The binder covered a patch of the NGG1p interacting factor NIF3 from Candidatus Lambdaproteobacteria, made up of two helical stretches and the loop following the second. This surface mixed nonpolar side chains with glutamines and acidic residues. The starting design, an 81-residue minibinder, approached it with two helices and their connecting loop. All structures and binding effects described here were computed, and none was measured in an experiment.

Target sequence: MVKLICYCPPEAEELILQTLGDLGVGQFGLYDHWSLSSEVTETFRPLEGANPSKGKLGRLSRVQSRRLEFQCAKADYLRLVEAIKQVHPYQTPAIEVWALLYP

Starting binder sequence: GLSPAEERRARRQLFYRIMSRALRRMGPSSFSESLLEHLLSKAERNLAEADPEERPRLRAVVAELRRRLRIVRAEAARRAR

Predicted starting complex, target first:
Amino acid sequence: MVKLICYCPPEAEELILQTLGDLGVGQFGLYDHWSLSSEVTETFRPLEGANPSKGKLGRLSRVQSRRLEFQCAKADYLRLVEAIKQVHPYQTPAIEVWALLYP
Amino acid sequence: GLSPAEERRARRQLFYRIMSRALRRMGPSSFSESLLEHLLSKAERNLAEADPEERPRLRAVVAELRRRLRIVRAEAARRAR
């Protein structure tokens, strides 16, 4: 199993949850679409030449984002990462995949 | 593996499957204006690169995204008045 973590703006959360659930993420017993989520503050400073959708050039910016957590079989993560990229509003979304020692 | 062209086609097909399902299951109010603009831009790029057999279904996605964007923009304009 791997943990798949995606950071997104709040407006994209529902679409990402629906997308992954429809691909079989979060299936157990009589439930599907299971995920965990939390609110996070992303901090960054856009550099010269950036065209930021959020924040201002040269200023330390803070934006509220969602941290979405899923679990999936190791064989599936590339397919799921690609699915997120198809609907994520950012060109280079922050996505992490972590190997799980347990379960 | 796949050639670069085959990979691009596979990604377009994935985009279509995801959007087709999402647009059936999620109403217009589930999409912000900025998300719709992003998805429409991506759908238009996919349509421009599409093979002839892909075009009708991608046009349908573009048309529905444009329709939803008009609805959301009209609602935003009413609130601003």
């Amino acid at each position: 199993m791997v943990k798949l973590i995606c950071y997104c703006p709040p407006e994209a959360e529902e679409l990402i949850l629906q997308t992954l659930g429809d691909l079989g993420v979060g299936q157990f017993g009589l439930y599907d679409h299971w995920s965990l989520s939390s609110e996070v503050t992303e901090t960054f400073r856009p550099l010269e030449g950036a065209n930021p959708s959020k924040g201002k050039l040269g200023r330390l910016s803070r934006v509220q984002s969602r941290r979405l957590e899923f679990q999936c079989a190791k064989a599936d993560y590339l397919r799921l990462v690609e699915a997120i990229k198809q609907v994520h509003p950012y060109q280079t979304p922050a996505i992490e995949v972590w190997a799980l020692l347990y379960p | 593996g796949l050639s670069p062209a085959e990979e691009r086609r596979a990604r377009r097909q994935l985009f279509y499957r995801i959007m087709s399902r999402a647009l059936r299951r999620m109403g217009p109010s589930s999409f912000s204006e900025s998300l719709l603009e992003h998805l429409l831009s991506k759908a238009e790029r996919n349509l421009a690169e599409a093979d002839p057999e892909e075009r009708p279904r991608l046009r349908a996605v573009v048309a529905e995204l444009r329709r939803r964007l008009r609805i959301v923009r009209a609602e935003a304009a009413r609130r601003a008045r």

The target's first helical stretch presented Glu11, Glu14, Leu15, Gln18, Thr19 and Asp22. The second presented Glu82, Ala83, Gln86 and Val87, followed by His88 and Pro89 in the loop. Each candidate carried one mutation in the binder and was compared with the baseline, the best design up to that point, which was initially the starting design.

The first candidate had leucine in place of Phe15, a residue of the binder's first helix that rested against the target's Gln86. It ranked far worse, and the complex could not be modelled with confidence. Leucine kept the hydrophobic character but lacked the broad, flat ring, which may have been what suited the glutamine.

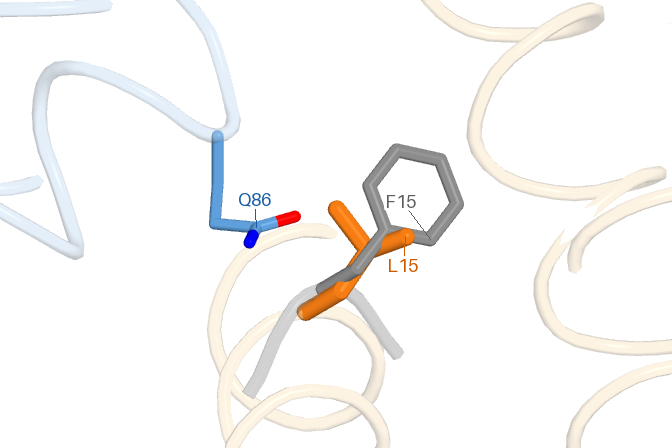
Leucine in place of Phe15 beside the target's Gln86, with the old side chain gray, the new one orange and target residues blue, as in all the close-ups. Only one of the repeated predictions is pictured each time, with dashes for its possible hydrogen bonds; the text goes by what most predictions agree on, which may be fewer bonds.

Arg25, also in the first helix, formed a hydrogen bond to the target's Gln18 and a salt bridge with its Asp22. Glutamate in its place gave a predicted loss. The bond to Gln18 survived, and the binder's Ser30 gained one to the target's Glu14, but a negative charge now lay close to Asp22. Exchanging attraction for repulsion was the likely cost.

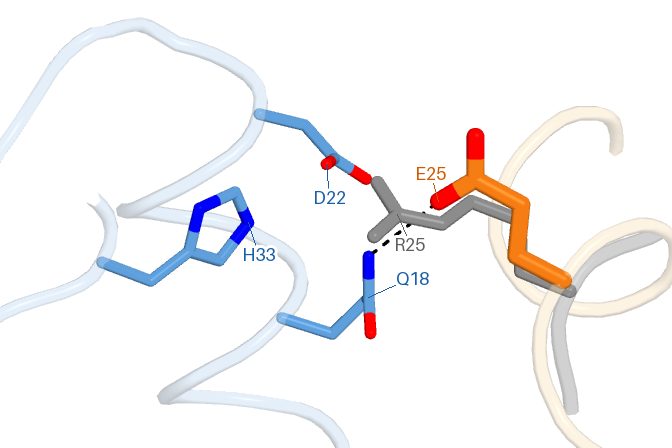
Glutamate in place of Arg25, with the target's Gln18, Asp22 and His33.

Next came tryptophan in place of Lys42, which reached from the second helix to lie against the target's Gln86. The predicted effect was strongly negative, and no reliable binding arrangement emerged. A bulky, rigid ring system probably could not stand in for a slender, positively charged chain.

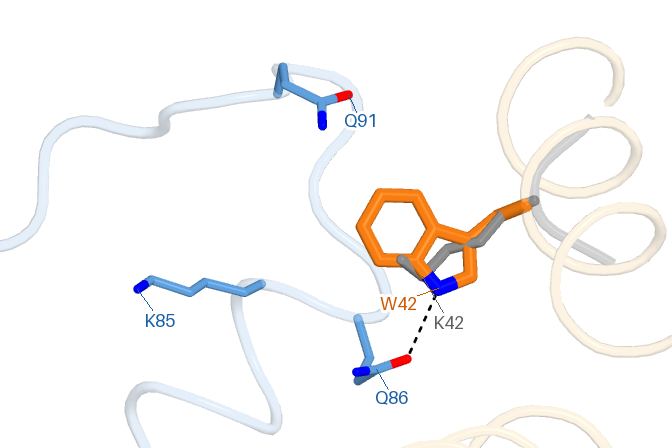
Tryptophan in place of Lys42, with the target's Lys85, Gln86 and Gln91.

In the binder's loop, threonine was tested in place of Ser30, which only grazed the target's Glu14. This candidate ranked worse. Thr30 made no stable contact with the target, and the binder's Leu39 lost contact with the target's Val87. The added methyl group may have disturbed the loop's shape.

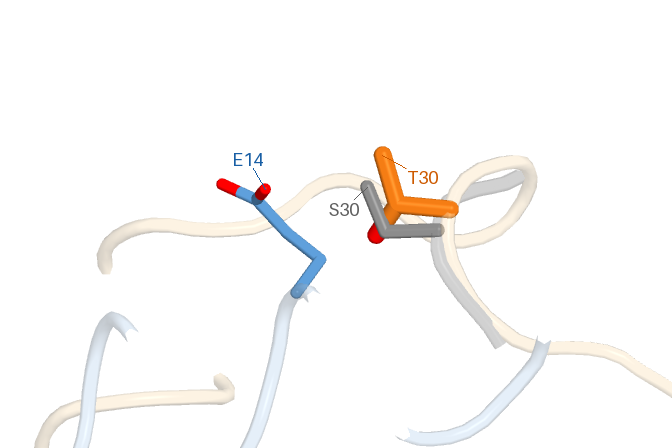
Threonine in place of Ser30, with the target's Glu14.

Asparagine was placed at Arg21, a first-helix residue lying against the target's Asp22. The ranking was essentially unchanged. Asn21 scarcely reached Asp22, and the binder's Ser32 lost its contact with the target's Glu11, but the binder's Arg25 settled more closely against Gln18 and Asp22, possibly compensating. The mutation was not retained.

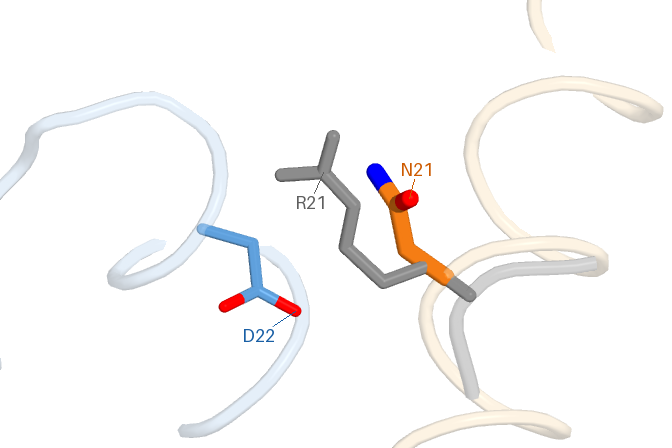
Asparagine in place of Arg21, with the target's Asp22.

Another candidate carried glutamate in place of Lys42, the second-helix neighbor of the target's Gln86. The result was a predicted loss. Glu42 made only marginal contact with Gln86, although the binder's Arg11 and Phe15 gained backbone hydrogen bonds with that residue. The shorter, acidic side chain apparently covered the glutamine less well than lysine.

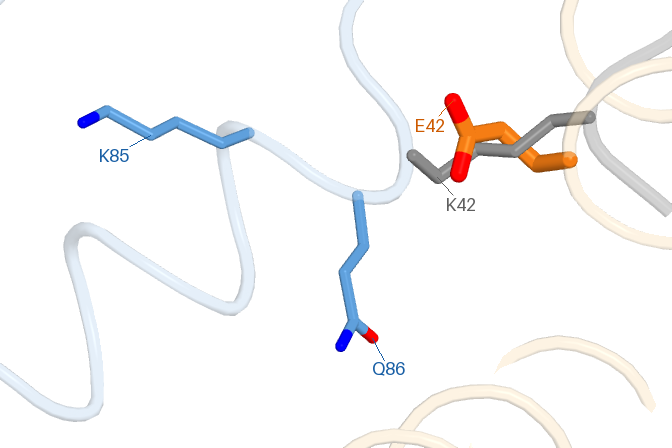
Glutamate in place of Lys42, with the target's Lys85 and Gln86.

Met26, in the binder's loop, lay across the target's Glu14, Leu15 and Gln18. With tyrosine in its place, the design ranked worse and its position on the target became uncertain. A rigid aromatic ring may have been unable to follow a surface that flexible methionine could fit.

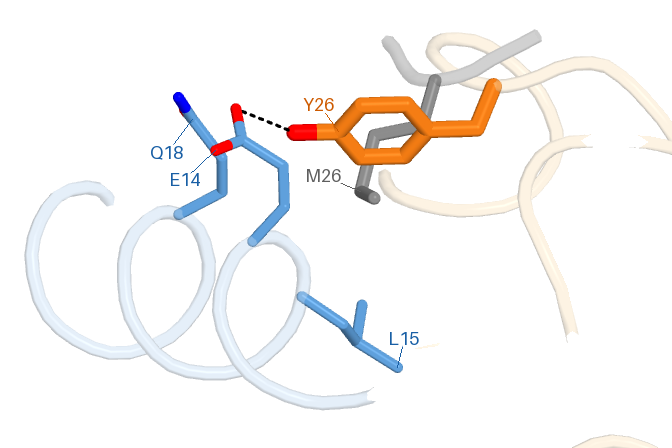
Tyrosine in place of Met26, with the target's Glu14, Leu15 and Gln18.

Methionine was then introduced in place of Ala22, a first-helix residue in light contact with the target's Leu15. A large predicted loss followed, with no dependable model of the complex. The helix probably passed too close to the target here to admit a long side chain.

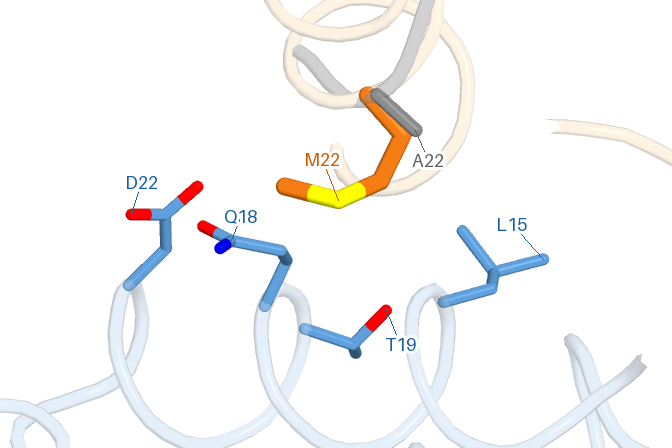
Methionine in place of Ala22, with the target's Leu15, Gln18, Thr19 and Asp22.

Leucine in place of Met26 altered the loop residue spanning the target's Glu14, Leu15 and Gln18. The predicted effect was negative, and the binder could not be placed reliably. Together with the tyrosine result, this suggested that hydrophobicity was insufficient and that methionine's unbranched shape mattered.

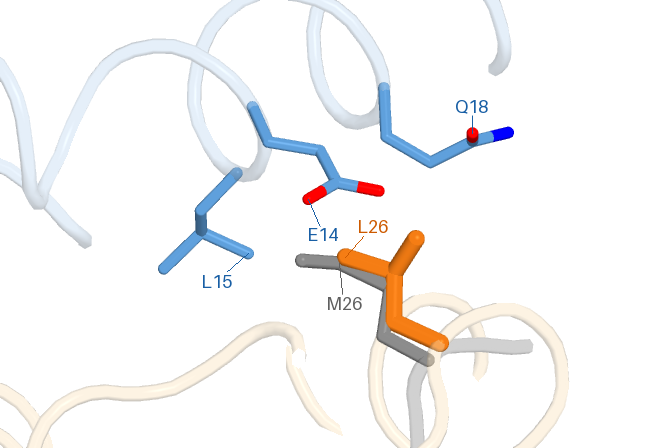
Leucine in place of Met26, with the target's Glu14, Leu15 and Gln18.

The adjacent loop residue, Gly27, had no persistent contact with the target. Proline in its place gave a predicted gain, and this candidate became the baseline. Pro27 made no lasting contact either, so the interface did not explain the result. Proline restricts the backbone far more than glycine and may have held the loop in a suitable shape.

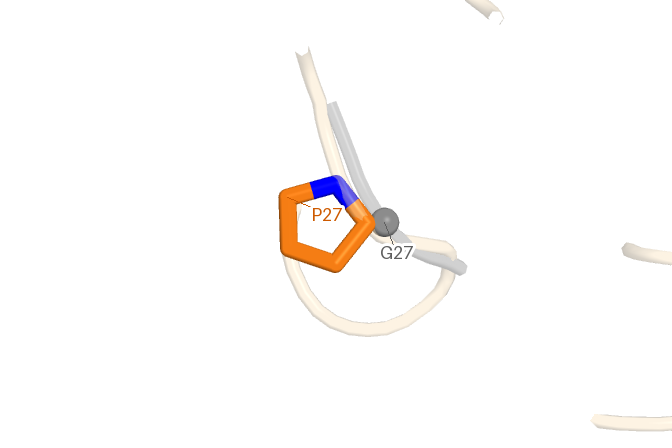
Proline in place of Gly27, with no target residue near enough to be drawn.

On the Pro27 baseline, alanine was tested in place of Lys42, which contacted the target's Gln86. The candidate ranked far worse and yielded no trustworthy arrangement on the target. Since removing most of the side chain was also costly, the earlier losses here probably reflected the absence of lysine, beyond any problem of bulk or negative charge.

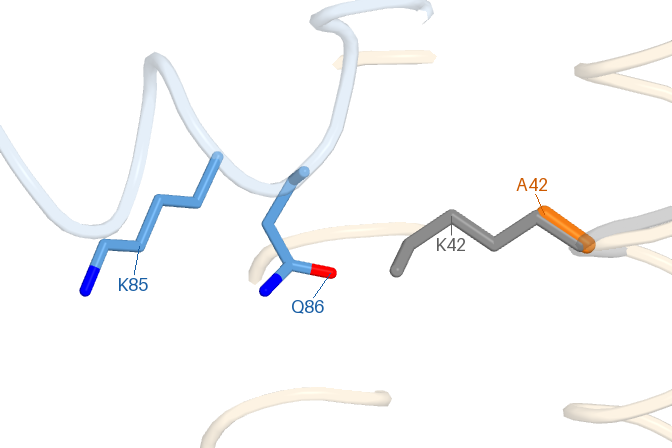
Alanine in place of Lys42, with the variant overlaid on the earlier design's pose and the target's Lys85 and Gln86 shown.

The binder's Arg11, in the first helix, lay against the target's Glu82. With glutamate in its place the predicted effect was positive, and the mutation joined Pro27 in the baseline. The contacts did not account for this, because the new residue put a like charge near Glu82. One possibility was that glutamate eased repulsion within the binder's arginine-rich helix.

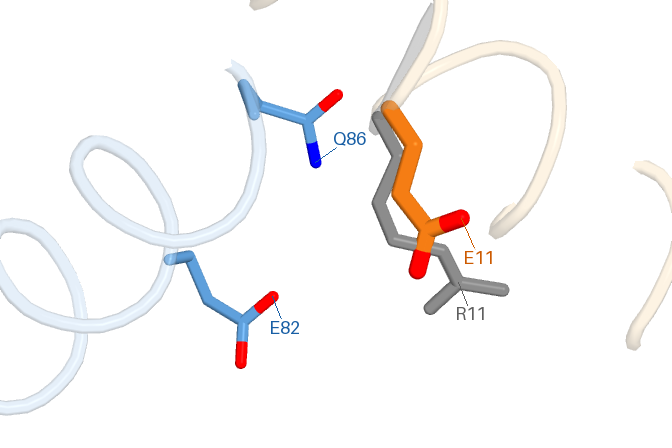
Glutamate in place of the binder's Arg11, with the target's Glu82 and Gln86.

Phenylalanine was tried in place of Leu39, a second-helix residue touching the target's Leu15 and Val87. The predicted loss was large, and the modelled complex was unreliable. The space beside these two nonpolar residues probably accommodated leucine but not a larger, flat ring.

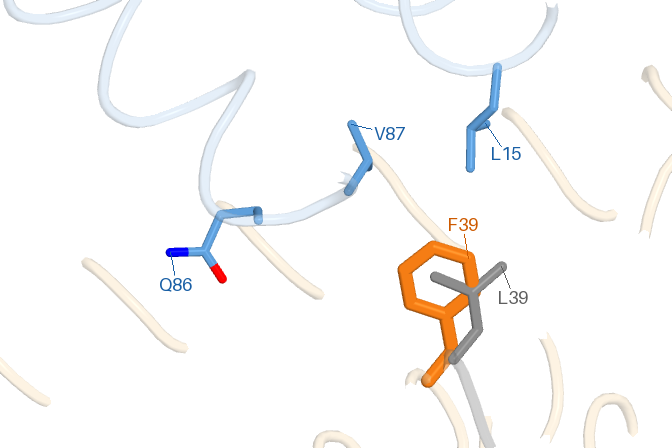
Phenylalanine in place of Leu39, with the target's Leu15, Gln86 and Val87.

The neighboring His38 rested on the target's His88 and Pro89 and formed a hydrogen bond to the His88 backbone. The candidate with phenylalanine in its place ranked better and became the baseline, together with the two earlier mutations. Phe38 gave up the hydrogen bond but covered Val87 as well as His88 and Pro89. The binder's Leu39 lost contact with Val87, while its Lys42 gained hydrogen bonds to Gln86, including one to the backbone. A nonpolar ring likely suited this largely nonpolar corner and may have helped to position the lysine.

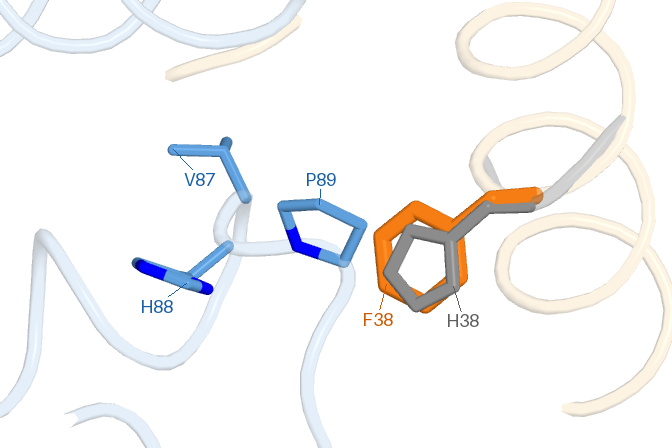
Phenylalanine in place of His38, with the target's Val87, His88 and Pro89.

Histidine was next put in place of Ser32, a loop residue that brushed the target's Glu11. The predicted effect was neutral, and the baseline was kept. His32 made fuller contact with that glutamate and the binder's Leu35 reached the target's Ala12, but the binder's Ser30 lost the hydrogen bond it made to Glu14 in this baseline. These changes may have cancelled out.

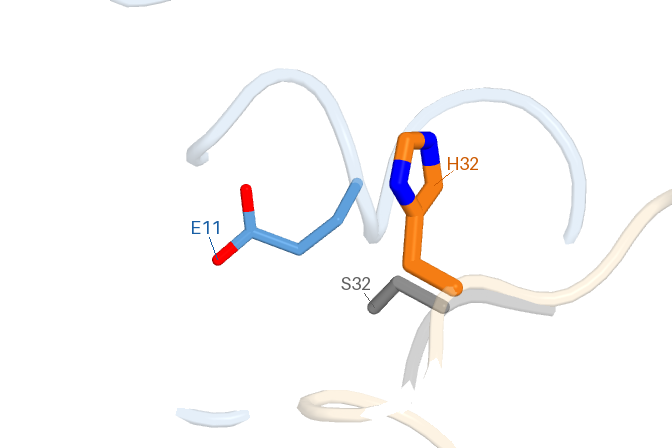
Histidine in place of Ser32, with the target's Glu11.

Glutamate in place of Met26 introduced an acid where the loop covered the target's Glu14, Leu15 and Gln18. This candidate ranked far worse. Glu26 lost methionine's contacts and brought a like charge near Glu14. The binder also lost hydrogen bonds from Ser30 to Glu14 and from Lys42 to the Gln86 backbone, and Leu35's contact with Leu15. New contacts from its Leu14, Arg25 and Ser34 did not compensate. Repulsion and poorer coverage of the target's Leu15 were the likely causes.

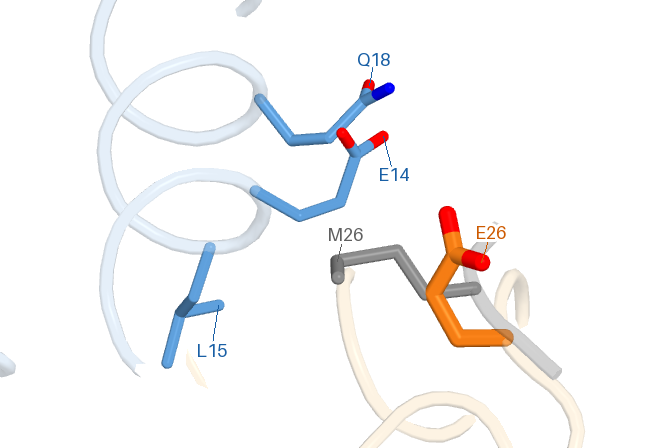
Glutamate in place of Met26, with the target's Glu14, Leu15 and Gln18.

Isoleucine was tested in place of Phe15, the first-helix ring against the target's Gln86. The predicted effect was strongly negative, and the binder's placement was left in doubt. The similar result with leucine supported the inference that a smaller aliphatic side chain could not replace the aromatic face.

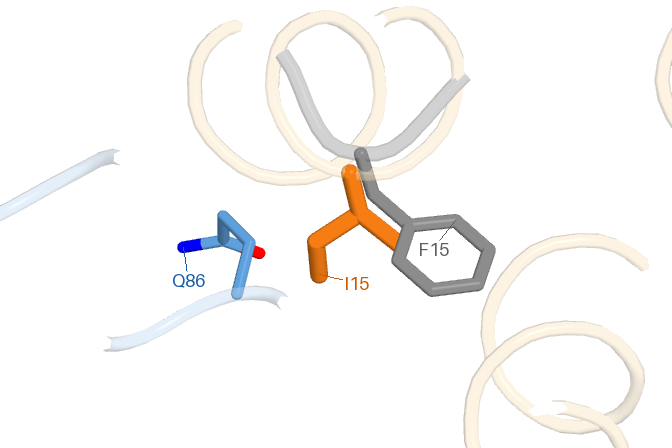
Isoleucine in place of Phe15, with the variant overlaid on the earlier design's pose and the target's Gln86 shown.

Arginine in place of Met26 brought a positive charge to the site over the target's Glu14, Leu15 and Gln18. It produced a large predicted loss. Arg26 touched and hydrogen-bonded to Gln18 alone, forming no salt bridge with Glu14. The binder's Phe31 lost contact with Leu15, Ser30 its bond to Glu14, and Arg25 its close fit against Gln18. Either charge thus appeared ill-suited to a position that covered a leucine.

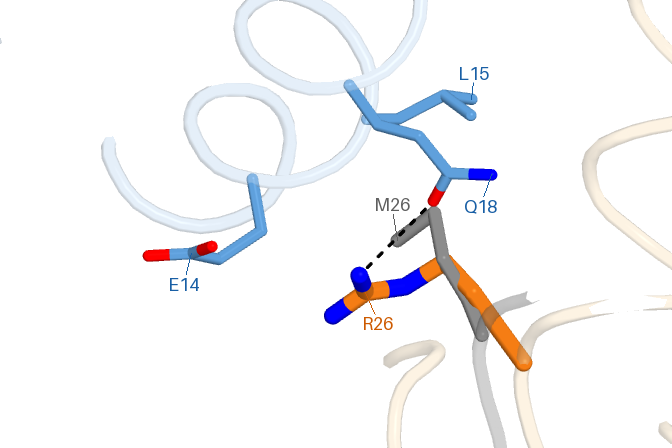
Arginine in place of Met26, with the target's Glu14, Leu15 and Gln18.

Isoleucine was placed at the binder's Glu11, which sat near the like-charged Glu82 of the target. The candidate ranked worse. Ile11 only skimmed Glu82 and Gln86, and the binder's Lys42 lost a hydrogen bond to Gln86. Removing the apparent repulsion therefore brought no benefit, perhaps because glutamate supported the helix better than either arginine or the beta-branched isoleucine.

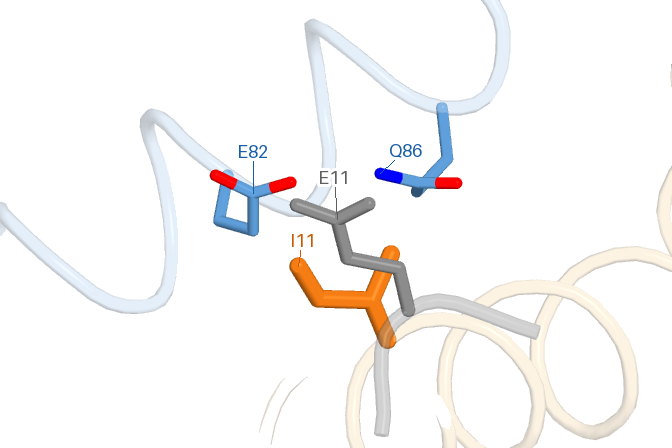
Isoleucine in place of the binder's Glu11, with the target's Glu82 and Gln86.

The best design overall carried glutamate in place of Arg11, proline in place of Gly27 and phenylalanine in place of His38. It ranked far better than the starting design, and its interface was predicted with confidence.

Final binder sequence: GLSPAEERRAERQLFYRIMSRALRRMPPSSFSESLLEFLLSKAERNLAEADPEERPRLRAVVAELRRRLRIVRAEAARRAR

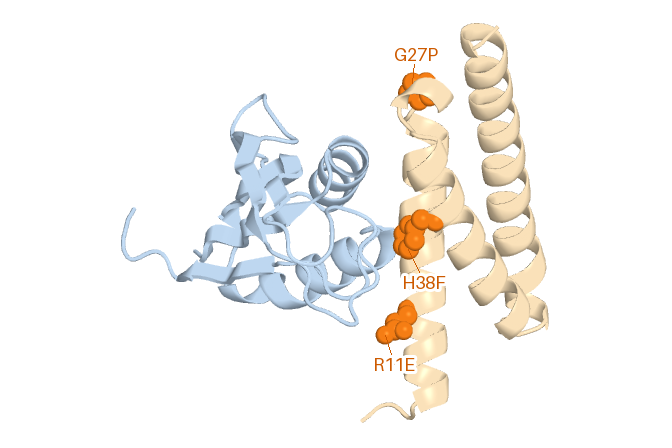
The final complex, with the target pale blue, the binder pale orange and the side chains that differ from the start as orange spheres.

Overall, the predictions favored close coverage of two target residues, Gln86 and Leu15. Gln86 was surrounded by the binder's Leu14, Phe15, Ile18 and Lys42, with an aromatic ring preferred at position 15 and a long, positively charged hydrogen-bond donor at 42. The target's Leu15 was covered by the binder's Met26, Phe31, Leu35 and Leu39, with flexible methionine preferred over all four alternatives at position 26. The predictions also favored phenylalanine at binder position 38 over the target's Val87, His88 and Pro89, arginine at 25 opposite Asp22, and serine at 30 beside Glu14. Proline at 27 and glutamate at 11 were favored for reasons the contacts did not reveal, while positions 21 and 32 each tolerated a polar replacement. The changes to avoid, according to the predictions, were added bulk at binder positions 22 and 39, a branched, aromatic or charged residue at 26, an acid at 25, and the loss of Phe15 or Lys42.